# Fitting a minibinder to a very-short-patch-repair endonuclease

A proline sits in a helix between two leucines on the surface of our target, the very-short-patch-repair endonuclease from Armatimonas. We start with a 64-residue helical minibinder. Every structure and binding outcome here is a computer prediction, not a measurement.

Target sequence: MTPTEAEETLWEMLRGKRLAGLRFRRQHAYETYIFDFYCPEFRLIIEVDGGYHNSELQAEKDTERDNYLASCGFRIVRLTNSEVLHQLPLTLAKIIEATNRIVPPPGGG

Starting binder: MTEQDKRDIAMALIAIGIAAEVLADKLPNDGVPEREAERQVRDFVRRMLRWLRRKMRRPARARQ

The predicted pose of the binder on its target:
């Protein structure tokens, strides 16, 4: 399968531990799924869509898959081609934030 | 400079900062990993600045 321009752009930022020292794999197979990008350290899935979610059937499939994968301990960041190509800093910030555990605020003041 | 350009710059600075923080959290107290982390931060900054320049592309007042 030929990667899109957005996938190539993002891979250039992720490959070789270039993003915050995190290791990513491209086109990672897991069970019956193939993830666009995957960071094993944080079980982080990155999906880059063509910006195409025009049917309720597709939305149902995506929701069902995402719910299942989340129940397995995966974190999912879903991005559009436009986000990657035109808002790359925001995209990378989202990815890095997803690999950090949310630091809860101190419980007491 | 457009409002979007200002937003892009702000987001790039934020991304650089959080990437540097993640790398700092990965540093052992040894000196060798510090050189590796420094190189990764430098490369990330360079790539972000390159992307910003391309996105904001100083128009060469080309008639098209």
């Amino acid at each position: 399968m030929t990667p899109t321009e957005a996938e190539e752009t993002l891979w250039e930022m992720l490959r070789g531990k270039r993003l915050a020292g995190l290791r990513f794999r491209r086109q990672h197979a897991y069970e019956t799924y193939i993830f666009d990008f995957y960071c094993p350290e944080f079980r982080l899935i990155i999906e880059v869509d063509g910006g195409y979610h025009n049917s309720e059937l597709q939305a149902e499939k995506d929701t069902e898959r995402d719910n299942y994968l989340a129940s397995c301990g995966f974190r999912i960041v879903r991005l559009t081609n436009s986000e990657v190509l035109h808002q790359l800093p925001l995209t990378l910030a989202k990815i890095i934030e997803a690999t950090n555990r949310i630091v809860p605020p101190p419980g007491g003041g | 400079m457009t409002e979007q350009d200002k937003r892009d710059i702000a987001m790039a600075l934020i991304a650089i900062g959080i990437a540097a923080e993640v790398l700092a959290d990965k540093l052992p107290n040894d000196g060798v990993p510090e050189r590796e982390a420094e190189r990764q931060v430098r490369d990330f900054v360079r790539r972000m600045l390159r992307w910003l320049r391309r996105k904001m592309r100083r128009p060469a007042r080309a008639r098209q």

Each mutant is built on the baseline, the best design so far, and compared with it. Substitutions are always in the binder.

## 1. Met11 and Lys26

Problem: How do Met11 to His and Lys26 to Ile affect target engagement?

Solution: Probably much weaker engagement. Met11, in the binder's first helix, lies against target Pro89 and Leu90, while Lys26 forms a salt bridge with target Glu41. Histidine is more polar and isoleucine uncharged, so either could explain why the mutant finds no reliable pose.

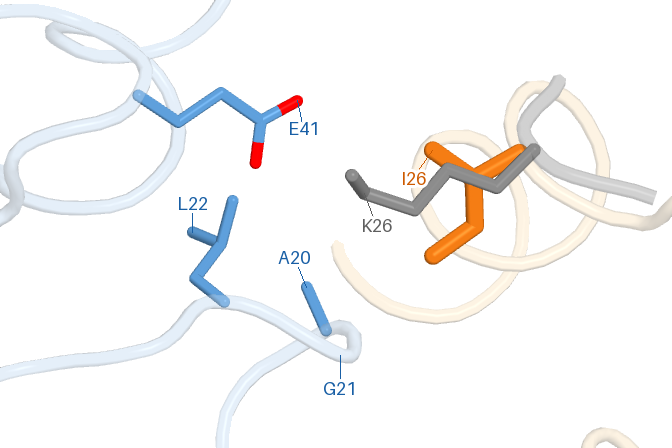
Lys26 to Ile near target Ala20 and Glu41, with the old side chain gray, the new one orange and target residues blue. Dashes in these pictures mark polar contacts in a single prediction; the description keeps to bonds found in a majority of the models.

## 2. Lys26 and Gln40

Problem: Do Lys26 to Arg and Gln40 to Tyr leave binding intact?

Solution: No, predicted binding is badly impaired. Arginine keeps the charge that pairs with target Glu41, but its tip is broader. Gln40, in the second helix, only grazes target Lys17, Ala20 and Gly21. Extra bulk at either position may be responsible.

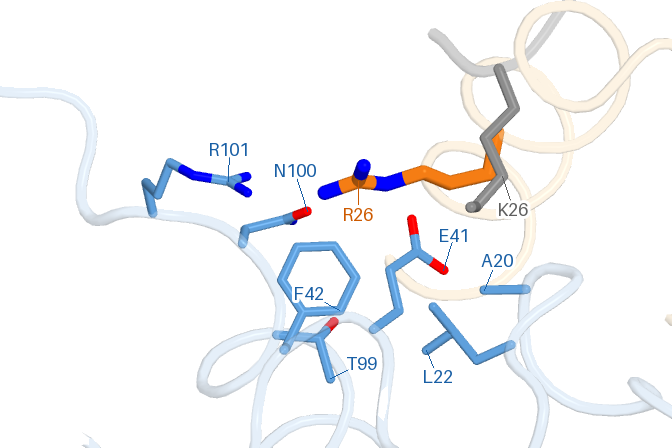
Lys26 to Arg near target Glu41, Phe42 and Arg101.

## 3. Asp8 and Ala15

Problem: We need a binder at least as good as the baseline. Does Asp8 to Ser with Ala15 to Ile clear that bar?

Solution: No, it is predicted to fall far short. Asp8 merely brushes target His86 and Pro89, whereas Ala15 rests on target Ala93. Facing alanines let helices approach closely, so branched isoleucine may push them apart.

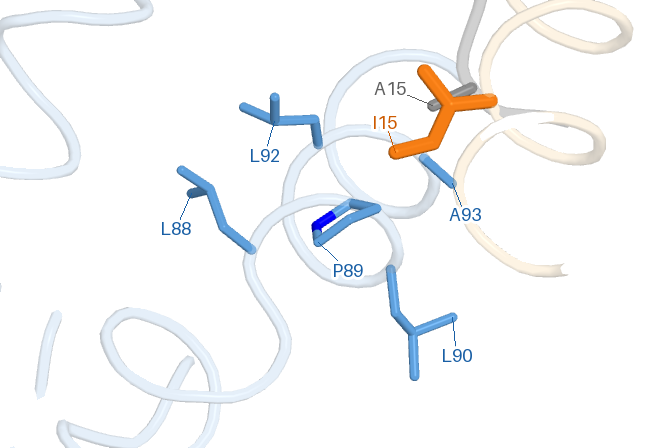
Ala15 to Ile near target Pro89 and Ala93.

## 4. Lys26 and Phe44

Problem: Is Lys26 to Thr with Phe44 to Gln beneficial, detrimental or neutral?

Solution: Strongly detrimental, by prediction. Phe44, in the second helix, covers target Met13, Leu19 and Leu92, a greasy patch ill suited to glutamine's amide. Threonine also cannot keep Lys26's salt bridge, so the causes remain entangled.

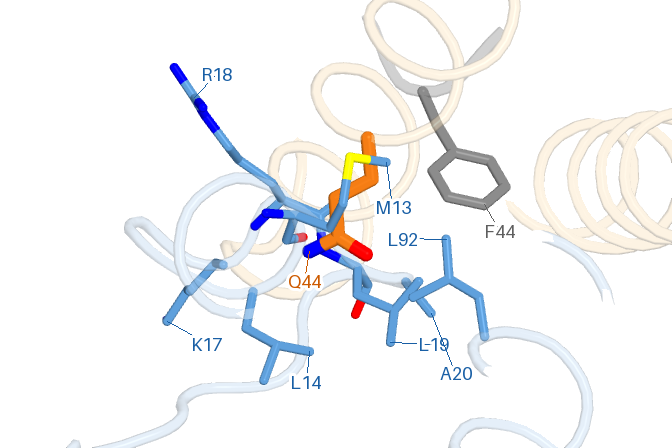
Phe44 to Gln near target Met13, Leu19 and Leu92.

## 5. Ala12 and Trp51

Problem: Is Ala12 to Thr with Trp51 to Phe likely to harm binding?

Solution: Yes, likely very harmful. Both original residues touch target Pro89, and Trp51 also spans target His86 and Leu88. Threonine may crowd the proline, while phenylalanine offers less ring surface to cover it.

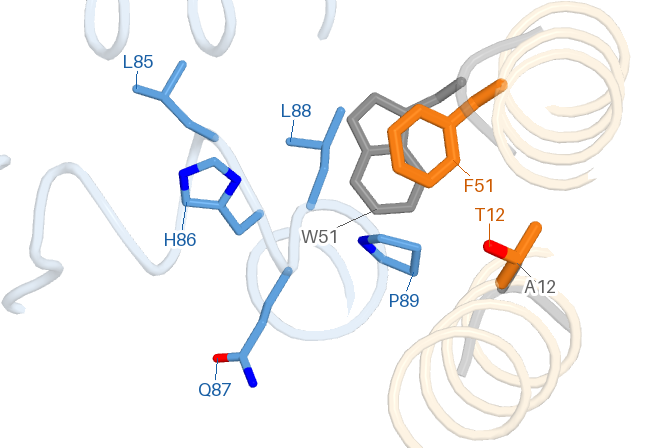
Trp51 to Phe and Ala12 to Thr around target His86, Leu88 and Pro89.

## 6. Gln40 and Arg47

Problem: What do Gln40 to Tyr and Arg47 to Phe do to engagement?

Solution: They probably weaken it greatly. Arg47 lies along target Met13 and Arg18 and hydrogen-bonds to the latter's backbone, despite their like charges. Phenylalanine removes the repulsion but cannot make that bond. Tyr40, shared with mutant 2, is also suspect.

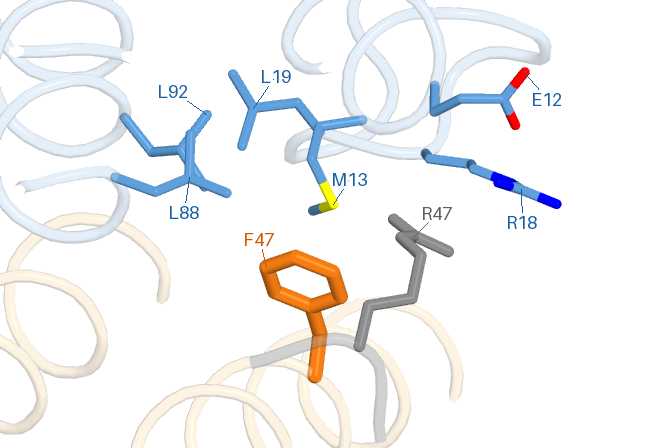
Arg47 to Phe near target Met13 and Arg18.

## 7. Met11 and Met48

Problem: Does binding survive Met11 to Asp and Met48 to Phe?

Solution: No, it is predicted to suffer severely. Aspartate would put charge beside nonpolar target Pro89 and Leu90. Met48 nestles against target Pro89 and Leu92, where a rigid ring may fit worse than a flexible chain.

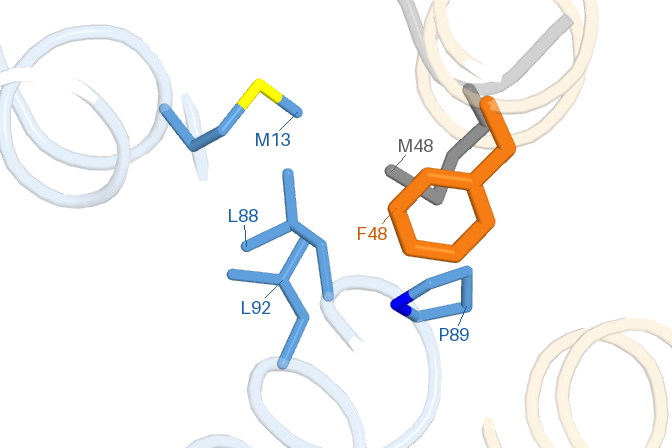
Met48 to Phe near target Pro89 and Leu92.

## 8. Val22 and Phe44

Problem: Does Val22 to Leu with Phe44 to Tyr at least match the baseline?

Solution: No, the prediction falls well short. Leucine needs more room where Val22 meets target Ala20, and tyrosine brings a hydroxyl to Phe44's hydrophobic patch. Either modest addition may disturb a close fit.

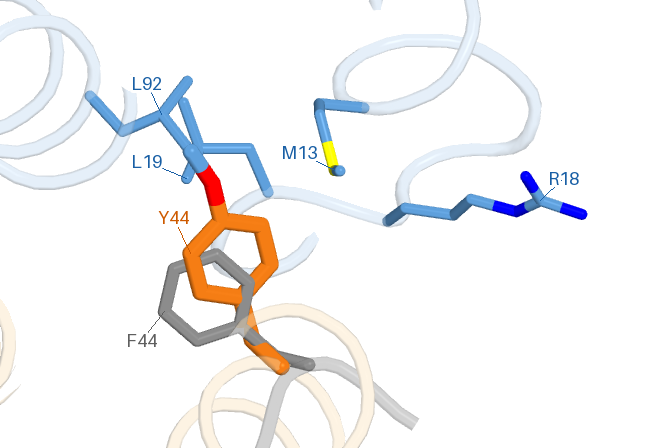
Phe44 to Tyr near target Met13, Leu19 and Leu92.

## 9. Leu23 and Arg58

Problem: Which label suits Leu23 to Phe with Arg58 to Asp: beneficial, detrimental or neutral?

Solution: Strongly beneficial in the prediction, so both substitutions enter the baseline. Leu23 touches target Ala20, while Phe23 also reaches target Leu19 and Ile96. The binder shifts: Ala15 and Ile16 take over at target Pro89 from Met11 and Ala12.

Loop position 58 has no steady target contact before or after. Broader packing may help, as may reduced positive charge in the binder's arginine-rich tail, but this mutant cannot separate them.

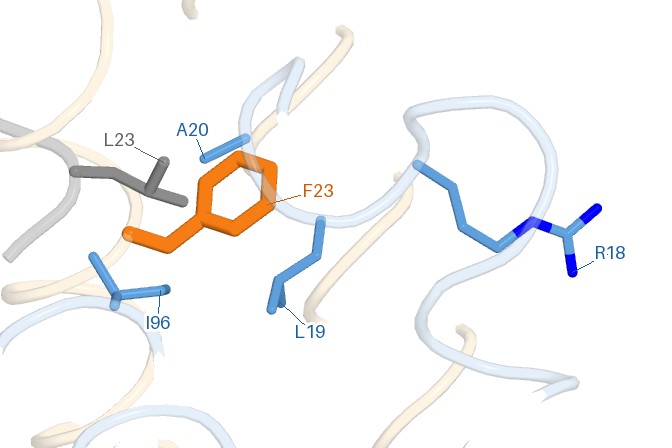
Leu23 to Phe near target Leu19, Ala20 and Ile96.

## 10. Met11 and Asp58

Problem: Is Met11 to Glu with Asp58 to Arg likely to be harmful?

Solution: No, likely neutral, and the baseline stays. Position 11 now lacks steady target contact, which may explain why it accepts a charge. Arg58 forms a salt bridge with target Glu5, without a net predicted gain.

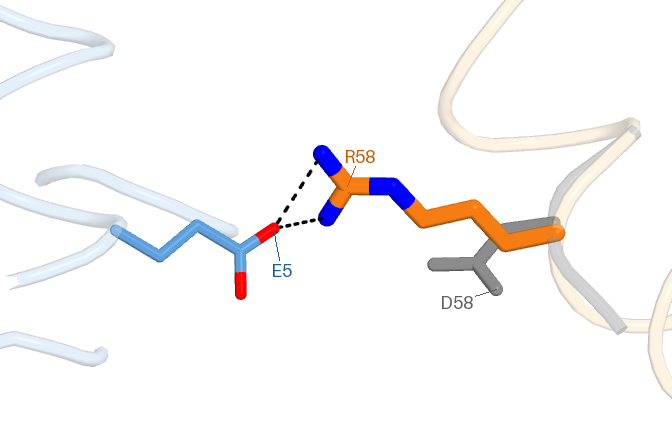
Asp58 to Arg near target Glu5.

## 11. Lys55 and Arg57

Problem: What happens to engagement with Lys55 to Val and Arg57 to Glu?

Solution: It probably becomes much weaker. Lys55, late in the second helix, leans on target His86 and hydrogen-bonds to its backbone. Short, nonpolar valine does neither. Position 57 stays off the target, but elsewhere Lys26 loses a hydrogen bond to target Asn100, and Arg47 leaves target Met13.

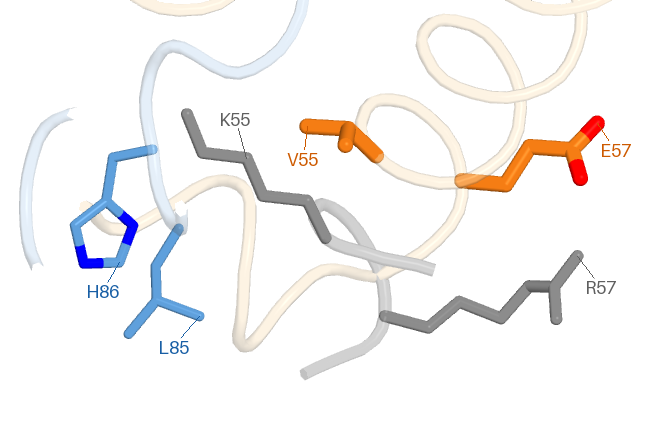
Lys55 to Val and Arg57 to Glu, shown with target Leu85 and His86.

## 12. Ala15 and Met48

Problem: Do Ala15 to Trp and Met48 to Leu preserve binding?

Solution: No, they are predicted to impair it badly. Ala15 now tucks against target Pro89 and Leu90, probably leaving little room for tryptophan. Met48 touches target Met13, Leu88, Pro89 and Leu92, which branched leucine may struggle to span.

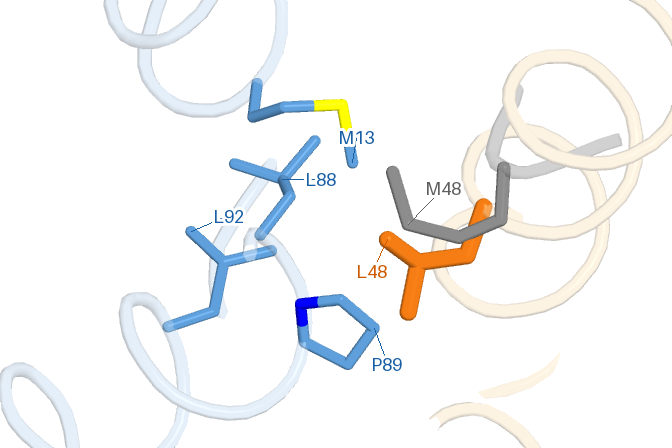
Met48 to Leu among target Met13, Leu88, Pro89 and Leu92.

## 13. Val32 and Asp58

Problem: Does Val32 to Thr with Asp58 to Arg meet the baseline's standard?

Solution: No, it is predicted to miss widely. Neither baseline loop residue steadily touches the target, so contacts do not explain this. Mutant 10 tolerates Arg58, which casts some suspicion on Thr32.

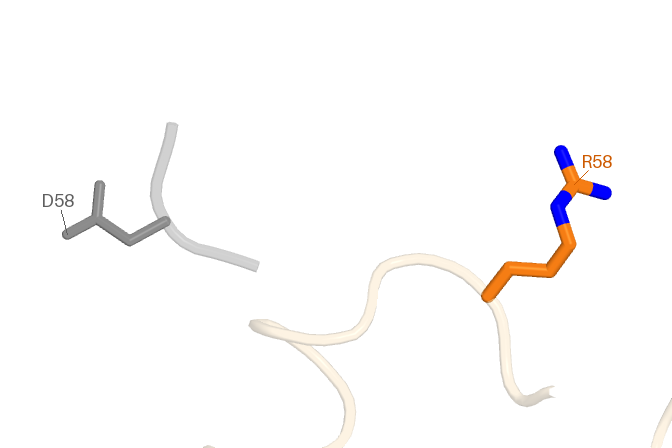
Asp58 to Arg, with no target residue near enough to draw.

## 14. Ile18 and Lys26

Problem: Is Ile18 to Trp with Lys26 to Ile beneficial, detrimental or neutral?

Solution: Highly detrimental, as modelled. Lys26 now runs along target Ala20, Phe42 and Ile96 and hydrogen-bonds to target Thr99 and Asn100. Isoleucine lacks both its reach and its amine. Tryptophan may also crowd Ile18's place against target Leu90.

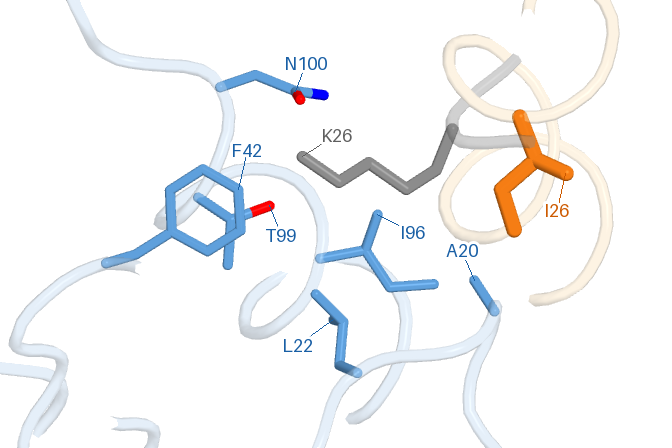
Lys26 to Ile near target Ile96, Thr99 and Asn100.

## 15. Leu27 and Trp51

Problem: Are Leu27 to Trp and Trp51 to Tyr likely to hurt binding?

Solution: Yes, likely severely. Leu27 rests on target Ala20, where tryptophan may be too large. Tyrosine, like phenylalanine earlier, shrinks the ring covering target His86, Leu88 and Pro89, though neither replacement is tested alone.

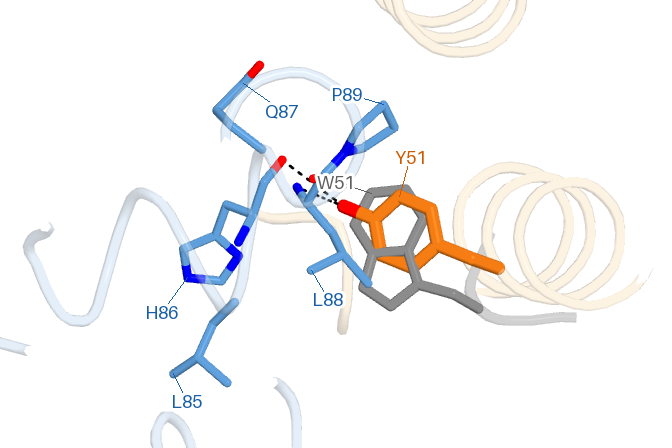
Trp51 to Tyr near target His86, Leu88 and Pro89.

## 16. Phe23 and Arg47

Problem: How does engagement respond to Phe23 to Leu and Arg47 to Met?

Solution: It probably weakens. Leu23 keeps target Ala20 and Ile96 but loses target Leu19. Met47 still lies against target Met13 and Arg18, yet gives up the backbone hydrogen bond. The binder shifts, returning Met11 to target Pro89 as Ile16 and Ala19 leave it.

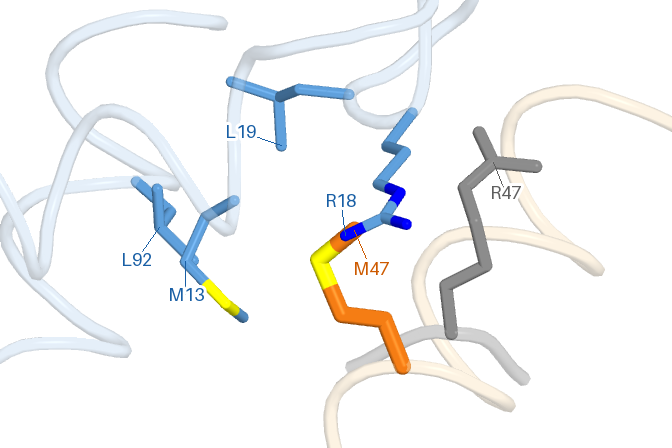
Arg47 to Met near target Met13 and Arg18.

## 17. Ile14 and Lys55

Problem: Is binding intact after Ile14 to Arg and Lys55 to Val?

Solution: No, predicted binding deteriorates sharply, with no reliable pose. Ile14 has no steady target contact, though arginine could disturb the binder itself. Val55 again cannot supply the hydrogen bond to target His86, a plausible common cause with mutant 11.

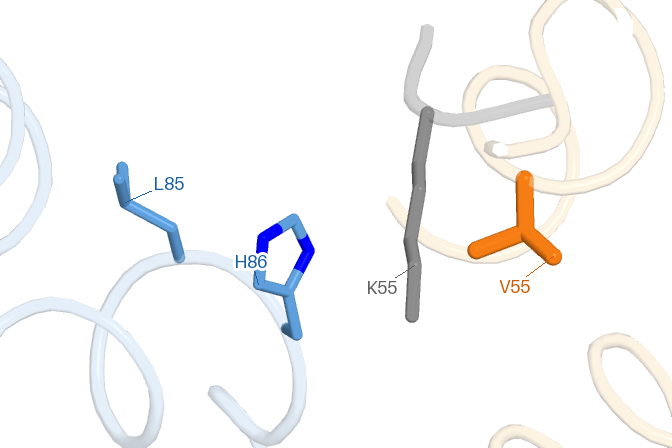
Lys55 to Val near target Leu85 and His86.

## 18. Phe23 and Pro28

Problem: Does Phe23 to Leu with Pro28 to Lys clear the baseline's bar?

Solution: Yes, it is predicted to surpass it, and both substitutions carry forward. Leu23 again keeps target Ala20 and Ile96 while losing target Leu19. Position 28 stays off the target, but removing proline may let the end of the first helix settle differently.

Nearby, binder Asp30 gains a salt bridge with target Arg101. Lys26 trades its bond to target Asn100 for one to the backbone of target Thr99, though it approaches that positive arginine. Since mutant 16 also carries Leu23, the contrast suggests that Lys28 helps, Met47 hurts, or both.

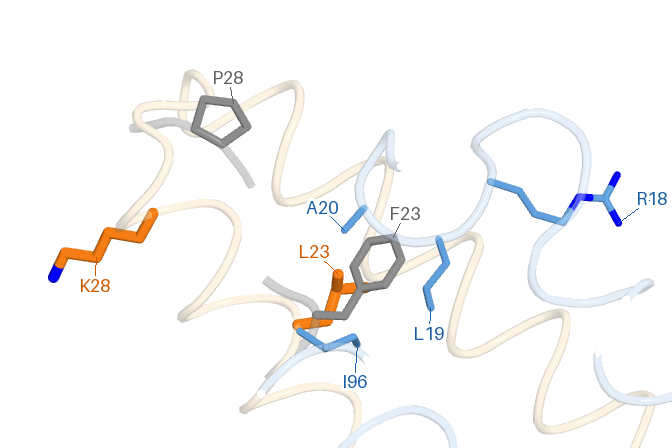
Phe23 to Leu and Pro28 to Lys, shown with target Leu19, Ala20 and Ile96.

## 19. Ala19 and Arg63

Problem: Would you call Ala19 to Lys with Arg63 to Lys beneficial, detrimental or neutral?

Solution: Very detrimental, according to the prediction. Ala19 sits against target Pro89, where a long, charged chain probably fits poorly. Arg63, in the third helix, only skims target His86 and its replacement keeps the charge, making Lys19 the likelier cause.

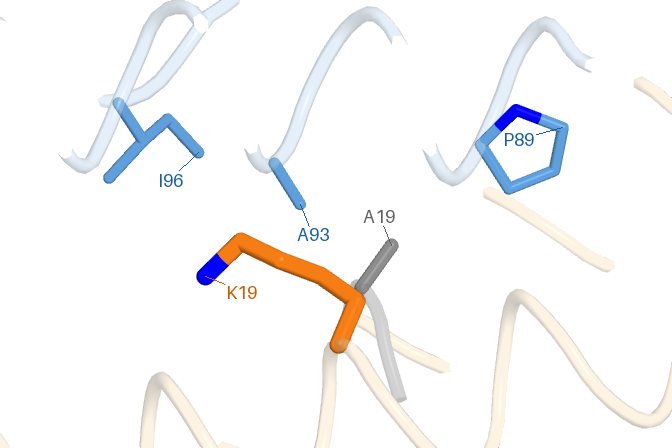
Ala19 to Lys near target Pro89, Ala93 and Ile96.

## What the target wants

Mutant 18 is the best design, with a confidently modelled interface and far better predicted binding than the start. It differs only by Pro28 to Lys and Arg58 to Asp, neither of which steadily touches the target.

Final binder: MTEQDKRDIAMALIAIGIAAEVLADKLKNDGVPEREAERQVRDFVRRMLRWLRRKMRDPARARQ

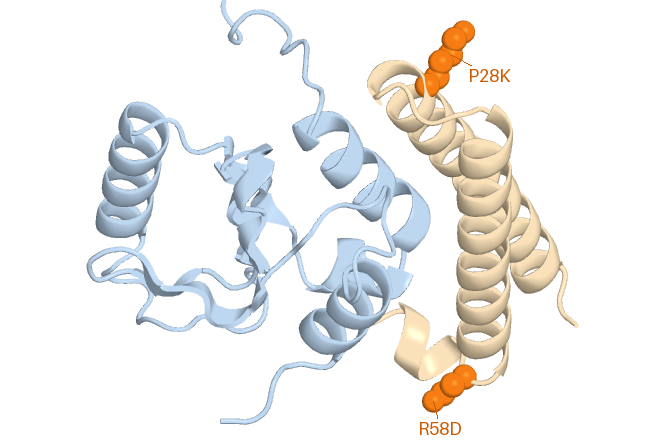
The final complex, with the target pale blue, the binder pale orange and side chains that differ from the start as orange spheres.

The predictions favor a close hydrophobic fit around target Pro89, with small binder residues Ala15 and Ala19 flanked by Ile16 and Ile18. Binder Val22, Leu23 and Leu27 extend it across target Ala93, Ile96 and Ala20. The second helix supplies a nonpolar ring at 44 for target Leu19 and Leu92, flexible methionine at 48, and broad tryptophan at 51.

Around this core, they favor long hydrogen-bond donors: binder Arg47, Lys55 and Lys26, reaching the backbones of target Arg18, His86 and Thr99. Binder Asp30 supplies a negative charge for target Arg101.

Because substitutions come in pairs, each preference is an inference. Together, the predictions argue against bulk at binder positions 15 and 19, polar groups at 44, smaller rings at 51, and replacing the long donors with nonpolar side chains.